# Editing a minibinder against a phenazine biosynthesis-like protein

The starting design is an 89-residue minibinder modelled around the C-terminal strand of its target, the phenazine biosynthesis-like protein of Clostridioides difficile.

Target: MKLHEMIFPEIMFIGIELSPQQTNLIGCVPIAVYSSRDLILLLNSEQEVINYKPNYTQLSKLTDWLGIIITAQGSNTDFVSRYFCPELDSGNPVTGSLHCNLIPYWSEKVEKRKMVAAQLSNRGGIIQCKLLRDNTVKISGKVVLFIQVTIKIDI

Starting binder: MTKRQLLMAKIAMRVAGKLLKRYEENGVDAELYPPELSRDEDGEDVVILSFEPLNDADKAIRIARDFVEEESGPENGMELSVKPVLAIN

A model of the two together, with the target as the first chain:
């Protein structure tokens, strides 16, 4: 299997506190919450990430974010993640992939720049990743075909 | 991210759901990746959706091309385009 590399800029997120109403909507007890394009929930363990059951009706009421990322330190990897987007039809769950925005956070927490992460989505996957000295992100993996749809919306 | 950009991304994800449903109806197994907000050559906001076909890639491309042609237009207030891209997962 031939591995290839891509380099991405570092993506940042900000620690926040949820309101009591928002806390009731997420259906878990995170140890920290962060905000970016997505709402990011740090859970206590990989098992909590595996066991989380999204309630899309409740999650859709979190209108300030596009999606929800849940993440934790991994049992056999440096970290794990899952991704949910309530805007999809309830019968078409999105397959989450590890995004570059988790790598700087976990690099600091585990005190490593070269890390292994697991996506705990339907297909899943192991990703080798590295935070470079210029704070860009390098991800190594298979070259795959994507069908890229670009949408411009008049609103 | 502005409120306008967030609304664009939410609408784009609903469009992504429609394409995923068409893939399922046609026996194409595809994964949707989280959307990317970008800008076109004129500096206007666009949303980029990436689908990884796990089987029957040629059929997946044809379906996507038909879908974007159907969904683009002033009636829907959207302009869509599609291309196959090789990238690292």
């Amino acid at each position: 299997m031939k591995l290839h590399e891509m380099i991405f800029p570092e993506i940042m997120f900000i620690g926040i506190e949820l309101s009591p109403q928002q806390t009731n909507l997420i259906g878990c007890v995170p140890i920290a919450v962060y905000s970016s394009r997505d709402l990011i929930l740090l859970l206590n363990s990989e098992q909590e990430v595996i066991n989380y059951k999204p309630n899309y009706t409740q999650l859709s009421k979190l209108t300030d974010w596009l999606g929800i990322i849940i993440t934790a330190q991994g049992s056999n990897t440096d970290f794990v993640s899952r991704y949910f987007c309530p805007e999809l039809d309830s019968g078409n769950p999105v397959t989450g992939s590890l995004h570059c925005n988790l790598i700087p956070y976990w690099s600091e927490k585990v005190e490593k720049r070269k890390m292994v992460a697991a996506q705990l989505s339907n297909r899943g996957g192991i990703i080798q990743c590295k935070l470079l000295r210029d704070n860009t992100v390098k991800i190594s993996g298979k070259v795959v075909l994507f069908i890229q749809v670009t949408i411009k919306i008049d609103i | 991210m502005t409120k306008r950009q967030l609304l664009m991304a939410k609408i784009a994800m609903r469009v992504a759901g429609k394409l995923l449903k068409r893939y399922e109806e046609n026996g194409v197994d595809a994964e949707l990746y989280p959307p990317e907000l970008s800008r076109d050559e004129d500096g206007e906001d666009v949303v980029i959706l990436s689908f990884e076909p796990l089987n029957d890639a040629d059929k997946a491309i044809r379906i996507a091309r038909d879908f974007v042609e159907e969904e683009s237009g002033p009636e829907n207030g959207m302009e869509l385009s599609v291309k196959p891209v090789l990238a690292i997962n």

Binder strands 3 and 4 flank that strand through backbone hydrogen bonds, while helix 1 meets target Leu66, Glu87, Leu88 and the hydrophobic tail. All structures and outcomes here are computed, and none has been checked by experiment. Each step edits the binder, starting from the running best.

## Step 1

What does p.Val15Ile do?

Prediction: Computed binding holds about steady. Either side chain reaches from helix 1 to target Ile151, so the extra methyl finds no new partner.

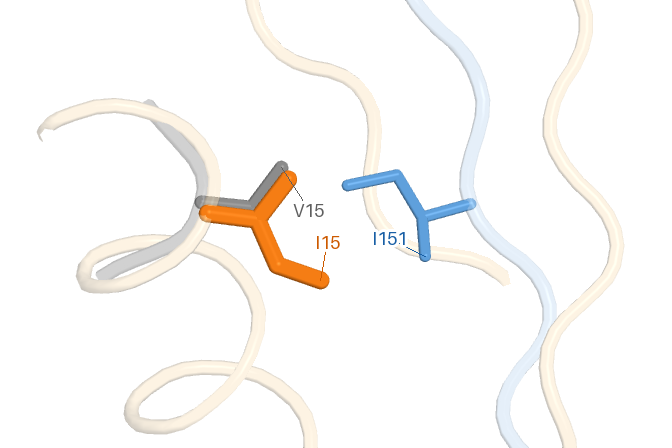
Binder p.Val15Ile beside target Ile151, with the old side chain gray, the new orange and the target blue. Here and below, any dashes link polar atoms that lie close in one sampled model; the text goes by what most predictions agree on, which may be fewer bonds.

## Step 2

How does p.Met13Arg fare?

Prediction: The modelled interface deteriorates. Methionine in helix 1 rests against target Cys85 and Leu88, whereas arginine only grazes Asp89. A charge probably suits this nonpolar patch poorly.

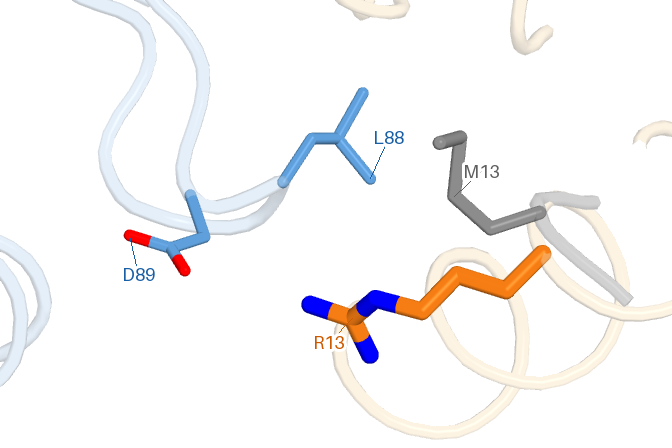
Binder p.Met13Arg with target Leu88 and Asp89, the old binder overlaid on the new pose.

## Step 3

What follows from p.Met13Asn with p.Ala64Val?

Prediction: Computed binding goes down. Asparagine keeps target Cys85 but loses Leu88, and binder Arg14 loses its salt bridge to target Glu87. Valine in helix 2 engages target Ile147 more fully. The shorter, polar asparagine may be responsible, but neither edit is isolated.

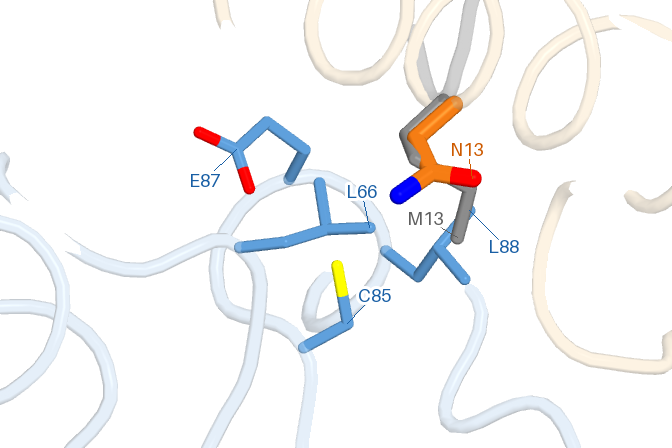
Binder p.Met13Asn with target Leu66, Cys85, Glu87 and Leu88.

## Step 4

What about p.Leu32Ser with p.Phe51Ile?

Prediction: The pair is computed to be roughly neutral. Serine in strand 1 still meets target Leu88. In strand 3, isoleucine loses phenylalanine's contact with target Val149 but preserves the backbone bond to Ile147.

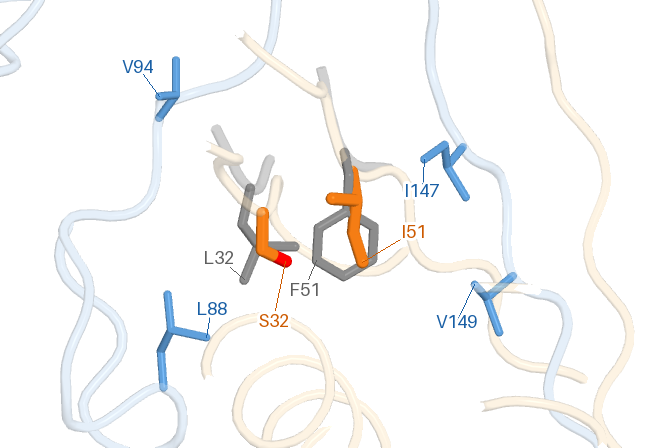
Binder p.Leu32Ser and p.Phe51Ile with target Leu88, Val94, Ile147 and Val149.

## Step 5

How does p.Met13Tyr compare?

Prediction: It gives a poorer predicted binder. Tyrosine retains methionine's partners, adds target Leu66 and Glu87, and hydrogen-bonds to Tyr83, while binder Tyr33 leaves target Ser97. These contacts do not readily explain the decline; flexible methionine may simply fit better.

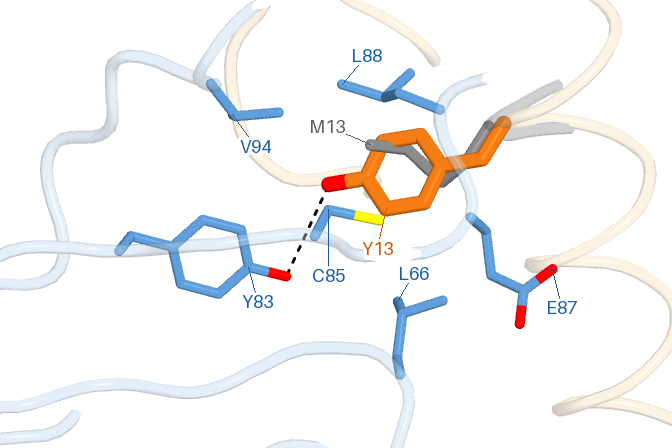
Binder p.Met13Tyr with target Leu66, Tyr83, Cys85, Glu87 and Leu88.

## Step 6

What happens with p.Val85Gly?

Prediction: The modelled interface improves, making this the running best. Glycine in strand 4 keeps the backbone bond to target Phe146 and gives up valine's contact with Gln148; binder Met13 gains target Glu87. Added backbone freedom may help, though the contacts leave the cause unclear.

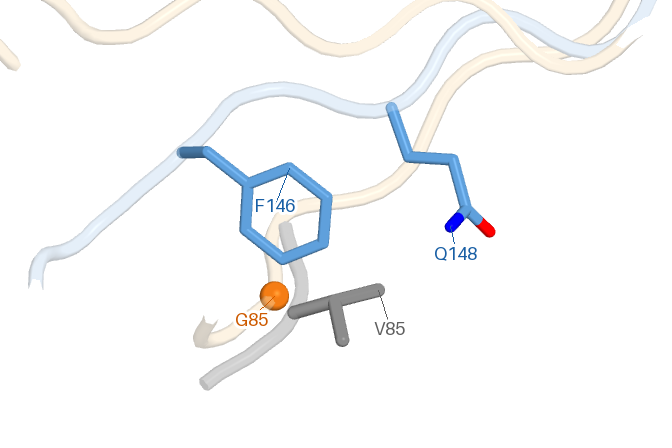
Binder p.Val85Gly with target Phe146 and Gln148.

## Step 7

What does the charge reversal p.Arg4Glu do?

Prediction: Computed binding scarcely moves. Arginine in helix 1 lies against target Ile155, which glutamate merely brushes, suggesting that this contact matters little.

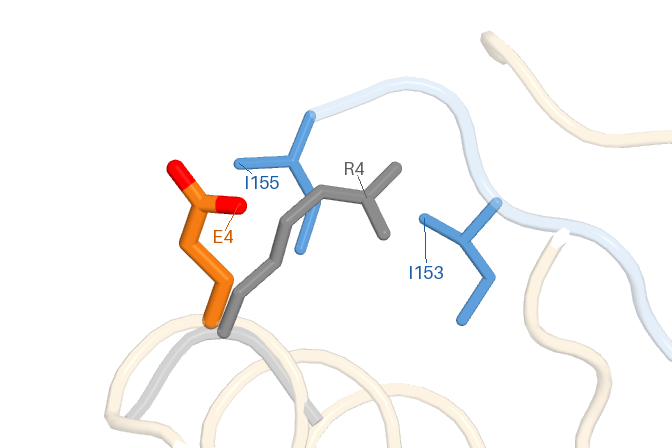
Binder p.Arg4Glu with target Ile153 and Ile155.

## Step 8

How do the loop edits p.Gly77Pro and p.Ile88Ala fare?

Prediction: Together they are predicted to stabilize the complex, and both join the running best. Proline leans on target Lys152, and its backbone bond goes there rather than to Asp154. Alanine meets target Gly96, abandoning isoleucine's site around His4, Met6 and Ile139. Strand 4, between the edits, may be sliding along the target; neither edit earns sole credit.

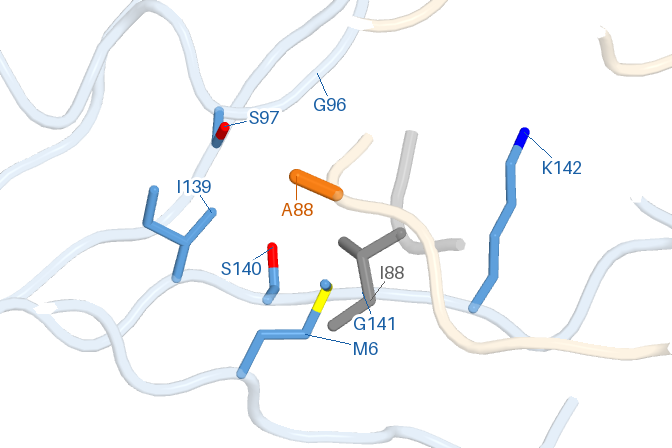
Binder p.Ile88Ala with target Met6, Gly96, Ile139 and Gly141.

## Step 9

What comes of p.Arg14Tyr with p.Pro53Gly?

Prediction: Computed binding falls sharply. Uncharged tyrosine forfeits the salt bridge to target Glu87 and finds no lasting partner. Glycine in strand 3 loses nearly all of proline's hydrophobic contact with target Leu145 and Ile147. Either loss could matter.

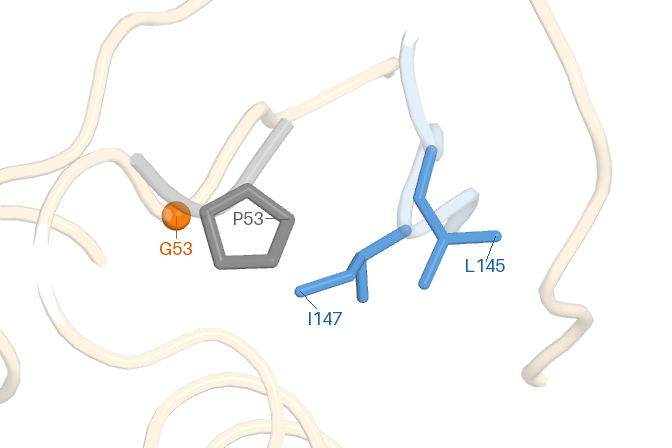
Binder p.Pro53Gly with target Leu145 and Ile147.

## Step 10

What is the effect of p.Pro34His?

Prediction: Modelled binding stays about level. This loop position keeps target Val94 and Leu98, adds Tyr83, and forms hydrogen bonds to Arg37 and the Thr95 backbone. The cost of burying polar atoms may offset those gains.

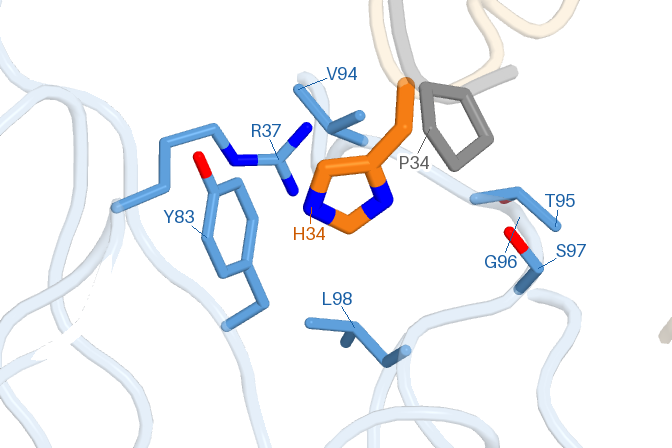
Binder p.Pro34His with target Arg37, Tyr83, Val94, Thr95 and Leu98.

## Step 11

How does p.Leu86Asp compare?

Prediction: It is a comparable predicted binder. Leucine in strand 4 contacts target His4, Met6 and Val143, while aspartate only skims Lys2, His4 and Val143. New contacts from binder Tyr33 and Glu52 may compensate.

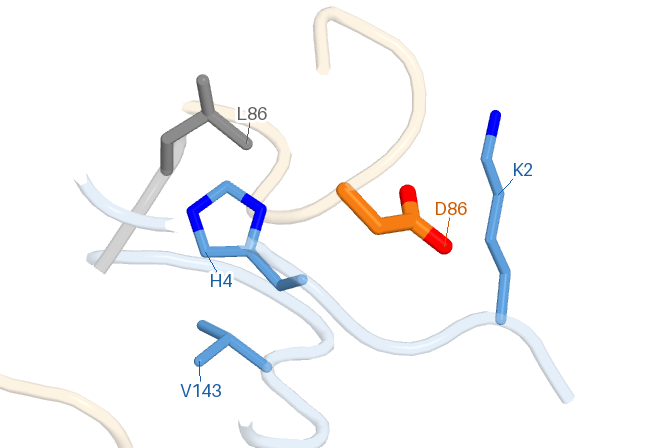
Binder p.Leu86Asp with target Lys2, His4 and Val143, the old binder overlaid on the new pose.

## Step 12

What about p.Ala12Glu with p.Ala60Met?

Prediction: The pair is computed to be strongly unfavorable. Binder Ala12 in helix 1 lightly contacts target Ile151 and Ile153, as binder Ala60 in helix 2 does target Ile147. The variant cannot be placed reliably, so its contacts are unknown. Charge or bulk beside this hydrophobic strand may be disruptive.

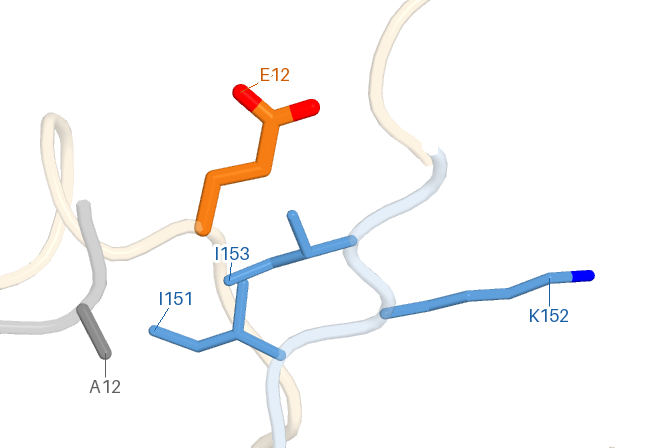
Binder p.Ala12Glu with target Ile151, Lys152 and Ile153, the variant overlaid on the earlier pose.

## Step 13

What does p.Pro77Ile do?

Prediction: Computed binding is essentially unchanged. Isoleucine loses the ring's contact with target Lys152 but keeps the backbone bond, so this pairing apparently does not require proline.

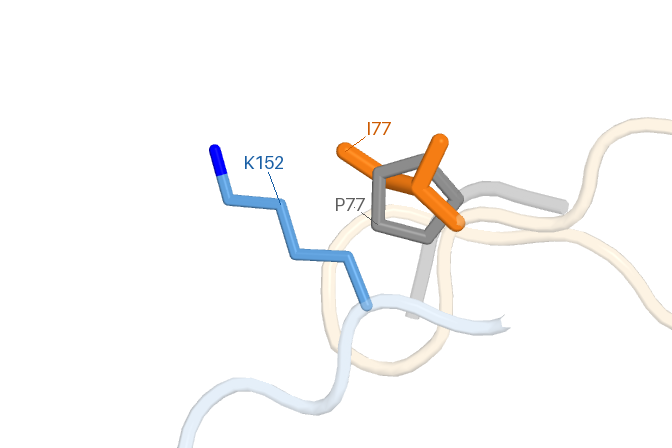
Binder p.Pro77Ile with target Lys152.

## Step 14

How does p.Leu80Met fare?

Prediction: It is predicted to destabilize the complex greatly. Leucine in strand 4 grazes target Ile147 through Val149, whereas methionine settles against Ile151. Binder Pro77 gains a backbone bond to target Asp154, and binder Ser50 loses its hydrogen bond to target Gln148. The strand may be slipping back toward its earlier alignment.

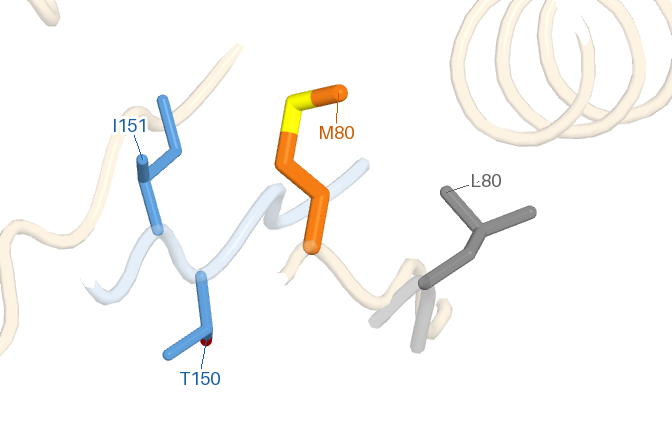
Binder p.Leu80Met with target Thr150 and Ile151, the old binder overlaid on the new pose.

## Step 15

What happens with p.Asn89Gln?

Prediction: Computed binding goes up, and the edit is kept. The binder's terminal residue moves its backbone bond from target Ser140 to Ile126 and now contacts Leu3 and Gly141. The extra methylene plausibly supplies reach, although contacts also shift elsewhere.

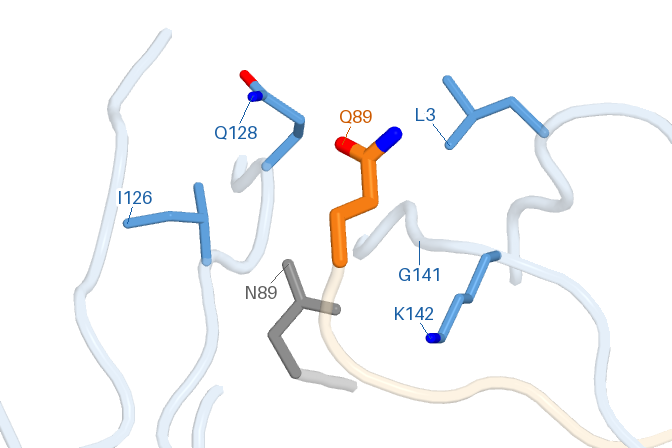
Binder p.Asn89Gln with target Leu3, Ile126 and Gly141, the old binder overlaid on the new pose.

## The resulting design

The overall best carries p.Gly77Pro, p.Val85Gly, p.Ile88Ala and p.Asn89Gln. It is a far better predicted binder than the start, with a confidently modelled interface.

Final binder: MTKRQLLMAKIAMRVAGKLLKRYEENGVDAELYPPELSRDEDGEDVVILSFEPLNDADKAIRIARDFVEEESGPENPMELSVKPGLAAQ

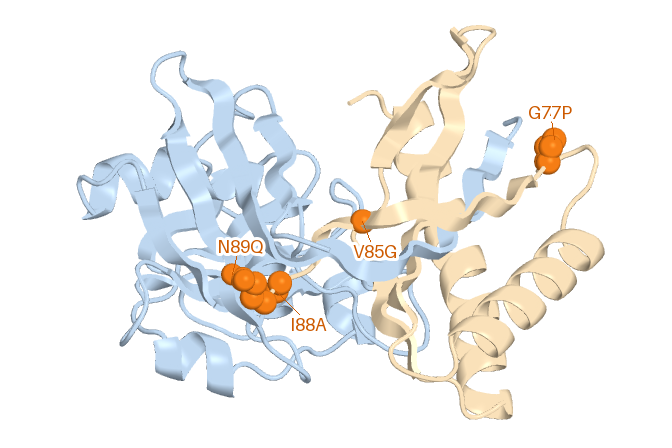
The final complex, with the target pale blue, the binder pale orange and changed side chains as orange spheres.

## What this target wants

The predictions favor backbone pairing on both edges of the target's C-terminal strand, with binder strand 4 shifted two residues from its starting alignment. They favor glycine at binder position 85, glutamine at 89, and alanine at 88 combined with proline or isoleucine at 77.

On the binder, methionine is preferred at 13 over arginine or tyrosine, and leucine at 80 over methionine. Paired edits suggest, less certainly, keeping the Arg14 salt bridge, the hydrophobic contact of Pro53 and small residues at 12 and 60. The models argue against crowding the target's hydrophobic strand with charge or bulk, and against choosing a side chain just because it makes more contacts.